The target was a metal-binding protein from Legionella, or possibly a single domain of it. Its binding site combined an exposed β-strand with neighbouring helices and loops, where acidic side chains lay among hydrophobic ones.

Target sequence: MKICLKTLAKEANAQSFAIRLDHRLPPHVDGVCQLVCDIQVEERNDYYLLSLQARGDVRIICQRCLTAFPFLYENQTQIAICSQDEIAERLMEQYECIVLPGSQVDLTEILIDDLYLFTPEKHENLEDCDVETRSFIHEENEMHS

Starting minibinder, 68 residues: MRVTVFKRNGRWRAKVYIPGSGRIRYYSKLVRRILQKLRGYRDEEALLEALLSQVVRFARERYAEELQ

In silico complex, binder last:
Amino acid sequence: MKICLKTLAKEANAQSFAIRLDHRLPPHVDGVCQLVCDIQVEERNDYYLLSLQARGDVRIICQRCLTAFPFLYENQTQIAICSQDEIAERLMEQYECIVLPGSQVDLTEILIDDLYLFTPEKHENLEDCDVETRSFIHEENEMHS
Amino acid sequence: MRVTVFKRNGRWRAKVYIPGSGRIRYYSKLVRRILQKLRGYRDEEALLEALLSQVVRFARERYAEELQ
């Protein structure tokens, strides 16, 4: 889904988009992702600042136990979109940066990157993975006491 | 596909030239997450090589269609 930065920069309010992601997802993300994205674009002197807020239910394949679990995905990202490397190198202290020709960006590309960066690969707690693993740990501690 | 890892103002960054598009993505958060996984490295040169290897692995997986 391509968005026009010049057009969005003219909007006073954030614009909301529903996005369906079904390919090129991280290997630990199972099936189809349906996300709601709130996007605001600000035109600066020599770059656009894209503010993205994305949310949705994501299905994670735990890389420890291989069982899928639901994860409530919610993320906020700011990206400076620049026409030249020199601009990005100045801004990379503050923002993630993309250098591209023109004023159109593919929202799907940004969301896929954020899924790689901001989704878990495993259950947060070992207790949610494998009852046998917890039993083994407990039994081992008794043997060593 | 071209990947560059560099240090600037004491911080590591990565720069990925995405094939077929003229796009360049500068990664800061990805590098930070990779470095958290590499905390056991004692040699800075070995750390740099491991970091570069991990960024290349990420980029090849992430941009596989662009590499075709």

The binder's third strand paired with the target's strand at C97 and V99. Its first two strands faced the target helix bearing E89, M92 and E93, and its helices reached the target's D113, Y116 and L117. All structures were computed, and every statement about binding was inferred from them without any measurement.

The first mutant carried S28K, in the binder's first helix, where the serine's backbone had hydrogen-bonded to the target's E96. The mutation merited attention because it improved predicted binding, and this mutant became the current lead. Lysine kept the backbone bond and added a hydrogen bond to the backbone of the target's Q94. Its greater reach probably gave the helix an extra point of attachment.

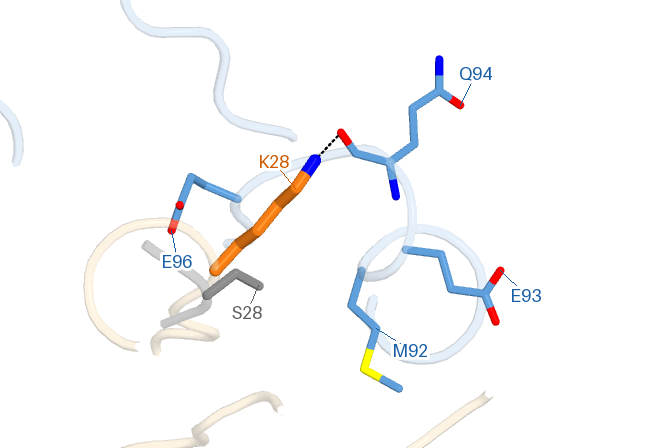
S28K beside target residues M92, E93, Q94 and E96, with the old side chain in gray, the new one in orange and the target's residues in blue. These views use one predicted model apiece and draw its polar contacts as dashes; the text counts only contacts that most of the models share.

E61R and Y63M were made together in the binder's second helix. E61 had rested against the target's P27 and Y116, while Y63 only grazed the target's D113. According to the prediction, this mutant bound far worse than the current lead. Arginine retained the glutamate's partners, whereas methionine made no lasting contact with the target. These small local changes did not explain so large a loss, and this mutant alone could not assign it to either mutation.

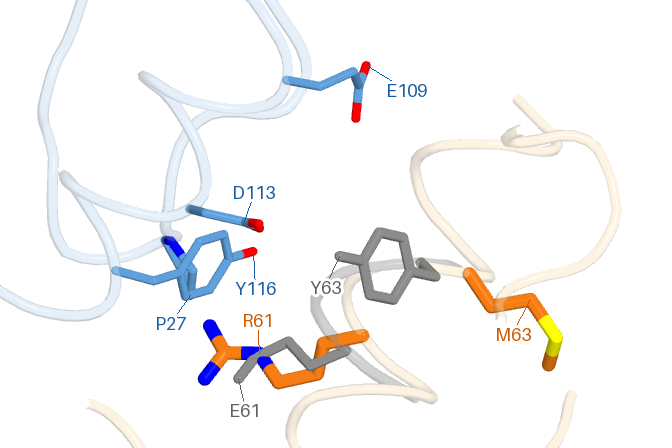
E61R and Y63M with target residues P27, E109, D113 and Y116.

L30M replaced a leucine in the binder's first helix that lay against the target's L117. The computed result was a regression from the current lead. Methionine still touched L117, so the difference may have been one of fit, with a flexible, unbranched chain seating less well than leucine.

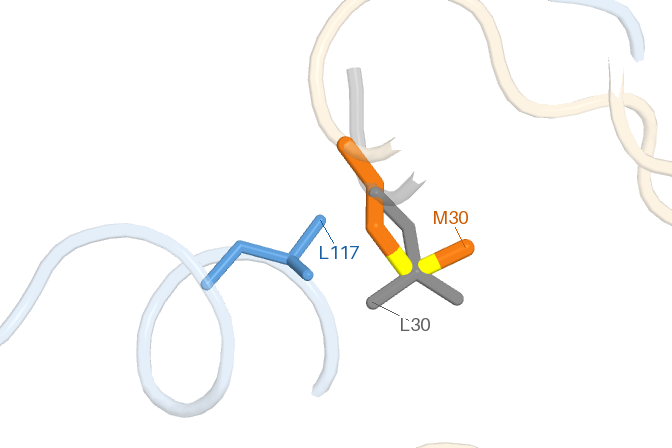
L30M beside the target's L117.

Y26K altered the centre of the binder's pairing strand. The tyrosine had lain across the target's A88, M92, C97 and V99 and hydrogen-bonded to its D85 and E89. This mutant was predicted to bind much less tightly than the current lead. Lysine kept the backbone pairing and formed salt bridges with both acids, but lost V99, while the binder's F6 and R8 lost contact with the target's M92. Complementary charge apparently could not replace a broad ring on this partly hydrophobic surface.

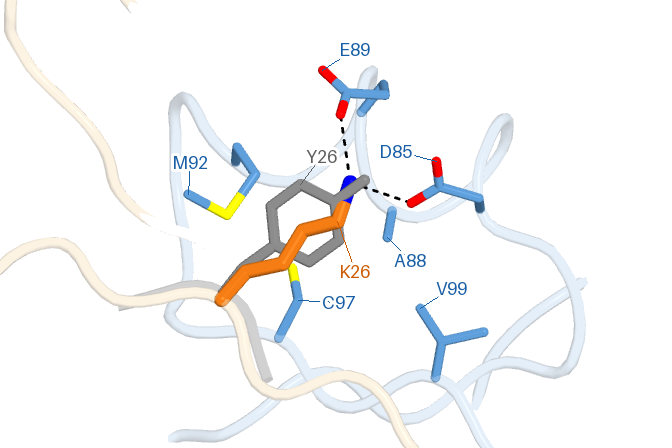
Y26K among target residues D85, A88, E89, M92, C97 and V99.

R33W exchanged an arginine in the binder's first helix that had leaned on the target's L117 and hydrogen-bonded to its backbone. In this mutant, the modelled interaction was greatly weakened relative to the current lead. Tryptophan found no stable partner, which suggested that its rigid bulk could not settle against L117.

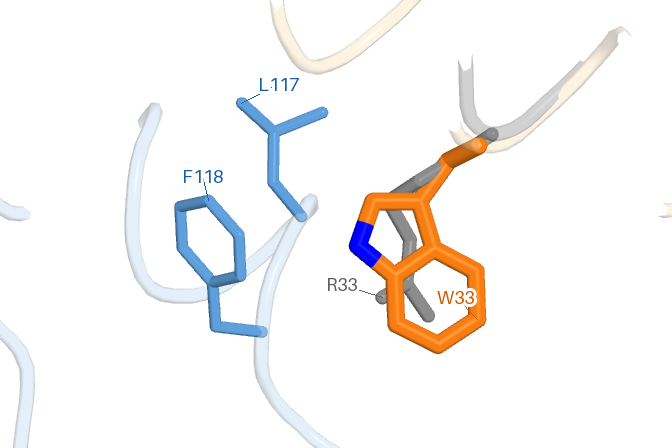
R33W near the target's L117 and F118.

Y27K and K28F changed the junction of the binder's third strand and first helix. Y27 had touched and hydrogen-bonded to the target's D113, and K28 had bonded to the target's Q94 and E96. The pair was notable because it severely impaired predicted binding compared with the current lead. The new lysine formed salt bridges with E96 and D113, while phenylalanine lay against the target's Y95 and E96 but gave up the Q94 bond. The binder's R23 and R25 also lost salt bridges, so the added charge may have competed with existing pairs, although the two mutations were not separated.

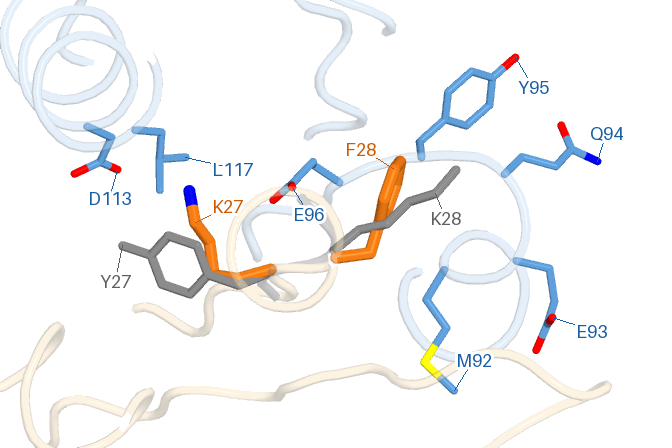
Y27K and K28F with target residues including Q94, Y95, E96 and D113.

L30V shortened the binder leucine that sat against the target's L117. By the prediction, this mutant bound far worse than the current lead. Valine still reached L117, but the binder's nearby K28 lost its bond to the target's Q94. A β-branched residue suits a helix poorly, and together with the methionine result this suggested that the position needed leucine's particular shape as well as its hydrophobicity.

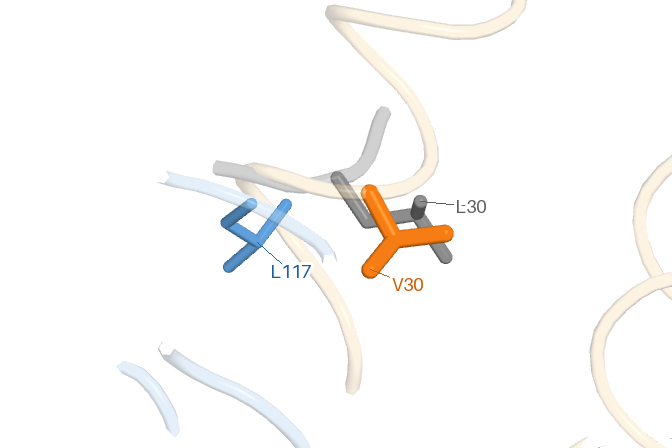
L30V beside the target's L117.

R62Q replaced an arginine in the binder's second helix that had formed salt bridges with the target's E109 and D113 and stretched along its I112 and Y116. The prediction was a large step back from the current lead. Glutamine hydrogen-bonded to D113 and the E109 backbone, but the salt bridges and hydrophobic contacts disappeared. Arginine's charge and length therefore seemed to outweigh any repulsion from the target's nearby R24.

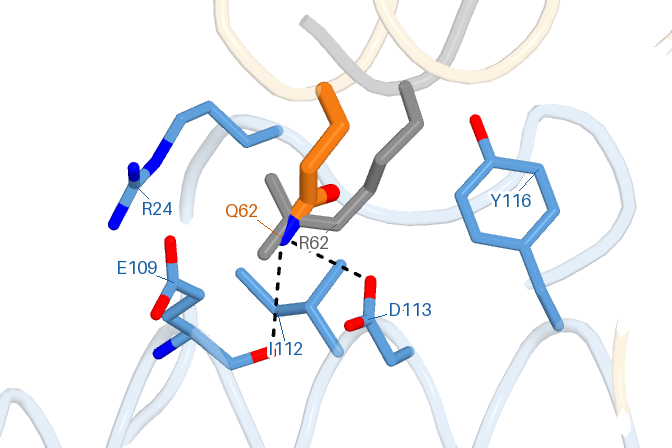
R62Q with target residues R24, E109, I112, D113 and Y116.

R13W and Y26M were combined in the binder's second and third strands. R13 had hydrogen-bonded to the target backbone at M92 and E93, and Y26 had covered the patch around the target's M92 while bonding to its D85 and E89. The mutant was expected to bind less tightly than the current lead. Tryptophan rested on M92 and E93 without the hydrogen bonds, and methionine kept the target's A88, M92 and C97 but lost V99 and both acids. The missing polar contacts were a plausible cause, though neither mutation was tested alone.

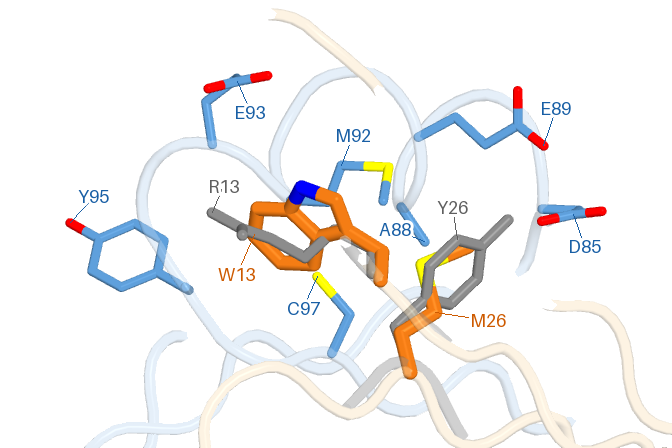
R13W and Y26M with target residues including D85, E89, M92, E93 and C97.

F58L exchanged a phenylalanine in the binder's second helix that had lain against the target's Y116. The computed interaction was much weaker than that of the current lead. Leucine made no persistent contact with the target, and the binder's R13 and K28 lost hydrogen bonds farther away. The smaller side chain probably could not span the gap that the aromatic ring had filled.

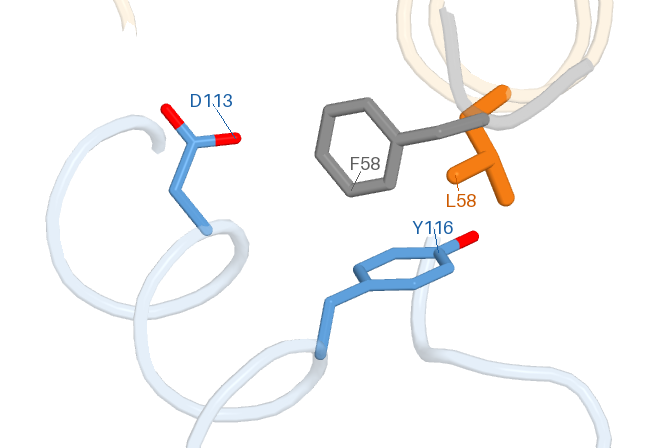
F58L near the target's D113 and Y116.

R25Y changed an arginine on the binder's pairing strand that had rested on the target's I98 and formed salt bridges with its E96 and D113. The mutation was informative because it impaired predicted binding relative to the current lead. Tyrosine kept the I98 contact but neither salt bridge, and the binder's R23 and E66 lost theirs as well. In this background, a neutral ring seemed a poor exchange for a charge between two acids.

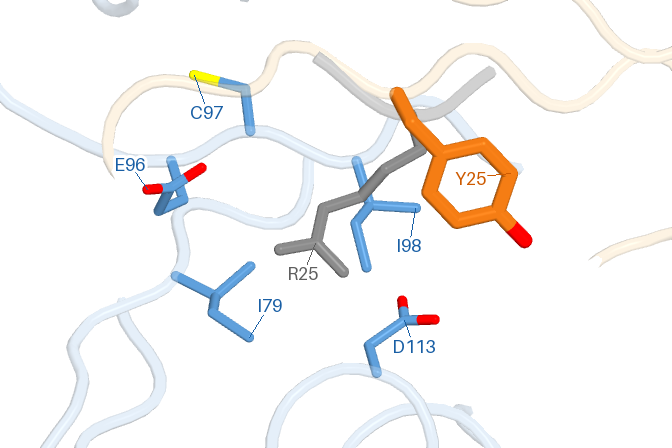
R25Y with target residues including E96, I98 and D113.

R8I and K29A lay in the binder's first strand and first helix. R8 had formed a salt bridge with the target's E89 and touched its M92, while K29 had leaned on the target's E96 and F118. According to the prediction, this mutant bound better than the current lead, which it replaced, carrying S28K forward. Isoleucine lay against E89 and M92, and alanine kept the F118 contact and a backbone hydrogen bond to E96. Compact nonpolar side chains may have covered these surfaces at less cost in flexibility, but the gain could not be credited to either one.

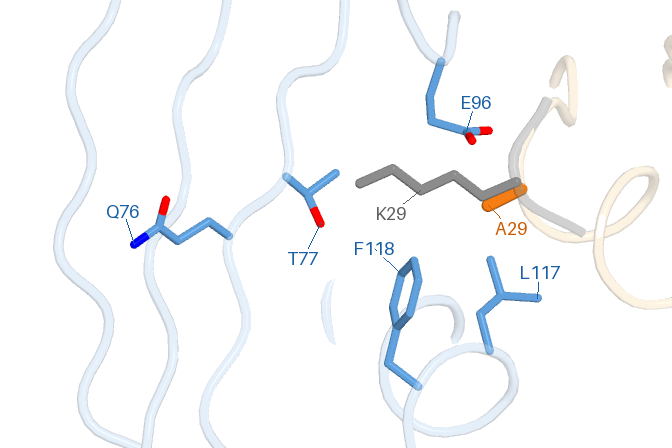
K29A with target residues Q76, T77, E96, L117 and F118.

Y27H and E61Q altered the binder's third strand and second helix, where Y27 had hydrogen-bonded to the target's D113 and E61 had touched the target's P27 and Y116. The modelled result was a regression from the current lead. Glutamine kept both partners, whereas histidine lost D113 and only brushed the target's E96. The shorter ring was the likelier cause, although it was not isolated.

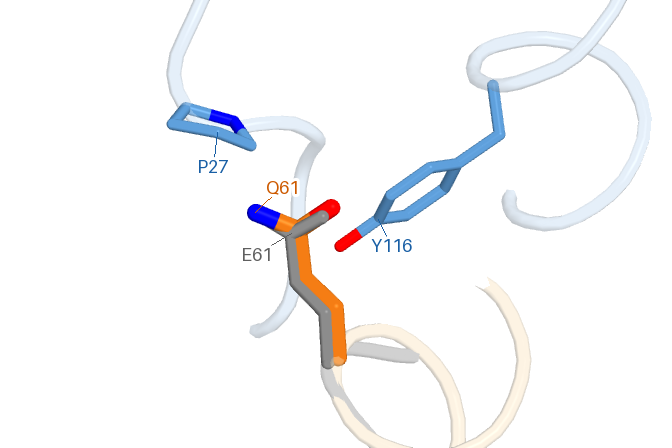
E61Q beside the target's P27 and Y116.

R13I and R25Y replaced two arginines in the binder's sheet. R13 had touched the target's M92 and bonded to its backbone, and R25 had bridged the target's E96 and D113. This mutant was predicted to bind about as tightly as the current lead, which was retained. Isoleucine stayed on M92 and tyrosine on the target's I98, without the polar bonds, while the binder's F6 regained M92. Since R25Y alone had been unfavourable, either R13I or the changed background may have compensated for it.

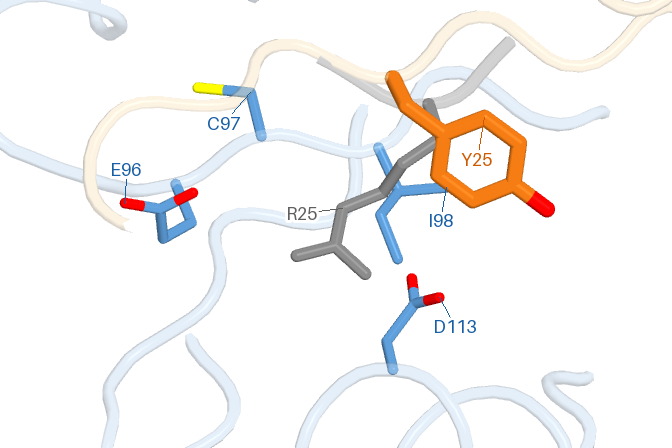
R25Y with target residues E96, C97, I98 and D113.

N9R, in a binder loop, was paired with E61M in the second helix. N9 had hydrogen-bonded to the target's E93, and E61 had rested on the target's P27 and Y116. The predicted interaction was preserved, and the current lead stayed in place. Arginine formed a salt bridge with E93, and methionine kept the glutamate's partners. A salt bridge from a loop may have added little because water competes for such charges.

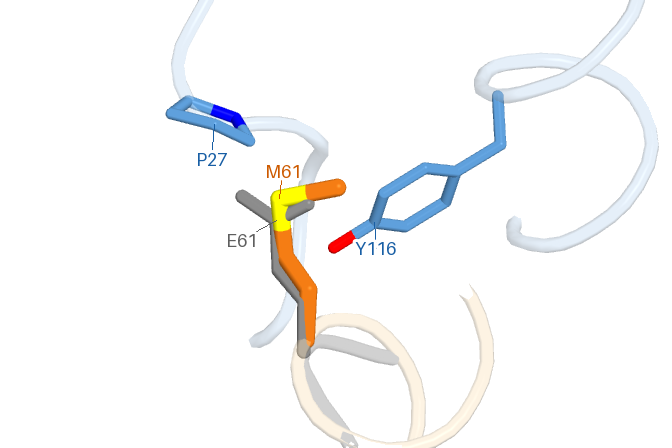
E61M beside the target's P27 and Y116.

I24Y changed a residue on the binder's third strand that had met the target's V99 through both backbone and side chain. The mutation deserved note because it lowered predicted binding compared with the current lead. The backbone hydrogen bond survived, but tyrosine lay against the target's D85 instead of V99. A hydrophobic contact between two strand-favouring residues had apparently been traded for a less suitable one with an acid.

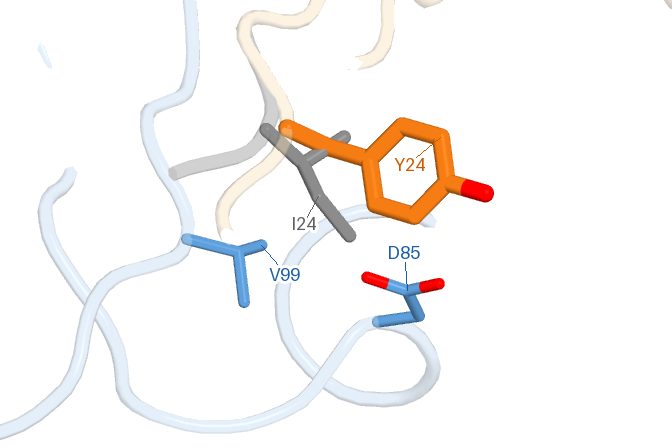
I24Y with the target's D85 and V99.

E61R was next made alone, at the binder position facing the target's P27 and Y116. By the prediction, it bound no differently from the current lead, and it was not carried forward. Arginine touched the same two residues, suggesting that charge mattered little here. This pointed to Y63M, or the combination, as the source of the earlier loss, although the background had since changed.

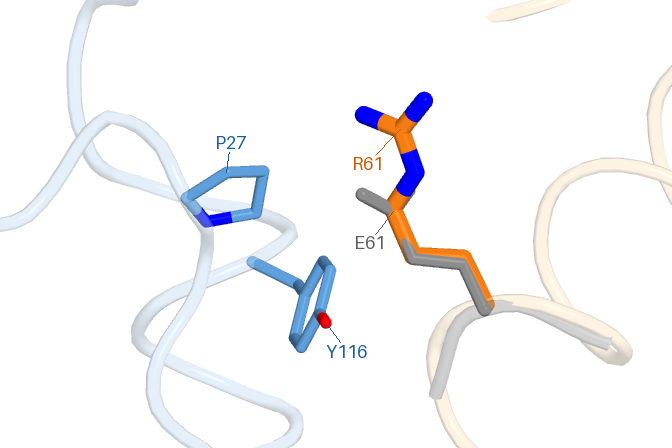
E61R beside the target's P27 and Y116.

R33I replaced the binder arginine that had touched the target's L117 and bonded to its backbone. The computed result was no change from the current lead, which was kept. Isoleucine lost the hydrogen bond but stayed against L117. Set beside tryptophan, which had lost both, this implied that the nonpolar contact mattered more than the bond.

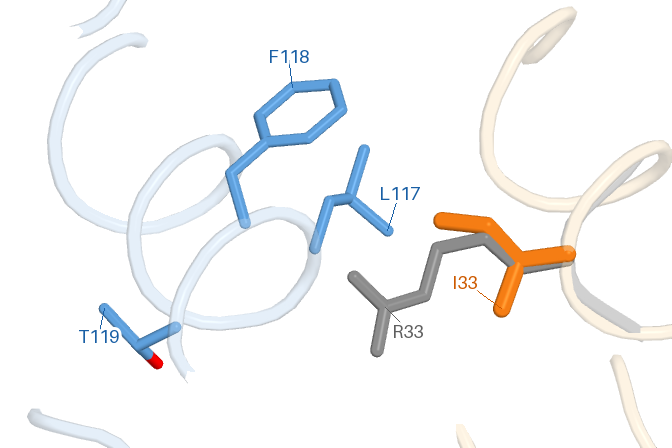
R33I near the target's L117, F118 and T119.

The best design overall carried R8I, S28K and K29A. It was predicted to bind better than the starting minibinder, and its interface was modelled with confidence.

Final sequence: MRVTVFKINGRWRAKVYIPGSGRIRYYKALVRRILQKLRGYRDEEALLEALLSQVVRFARERYAEELQ

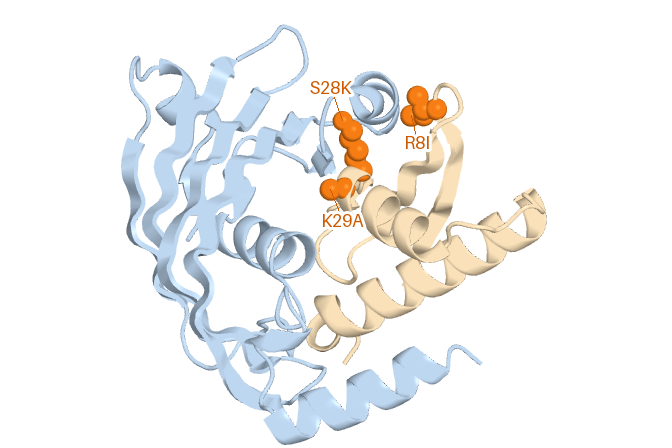
The final complex, with the target in pale blue, the binder in pale orange and the side chains changed by R8I, S28K and K29A as orange spheres.

Taken together, the predictions favoured a binder strand paired with the target's C97 and V99, with isoleucine at binder position 24, tyrosine at 26 covering the patch around the target's M92, and probably tyrosine at 27 reaching the target's D113. In the binder's helices they favoured leucine at 30 against the target's L117, phenylalanine at 58 against its Y116, and arginine at 62 between its E109 and D113. Lysine at binder position 28 helped, as did isoleucine at 8 together with alanine at 29, while the value of arginine at 25 depended on context. Position 33 accepted arginine or isoleucine, and position 61 tolerated long side chains of differing charge. The predictions argued against tryptophan at 33, against shortening the side chains at 30, 58 or 62, and against trading interface tyrosines for lysines merely because the target was acidic.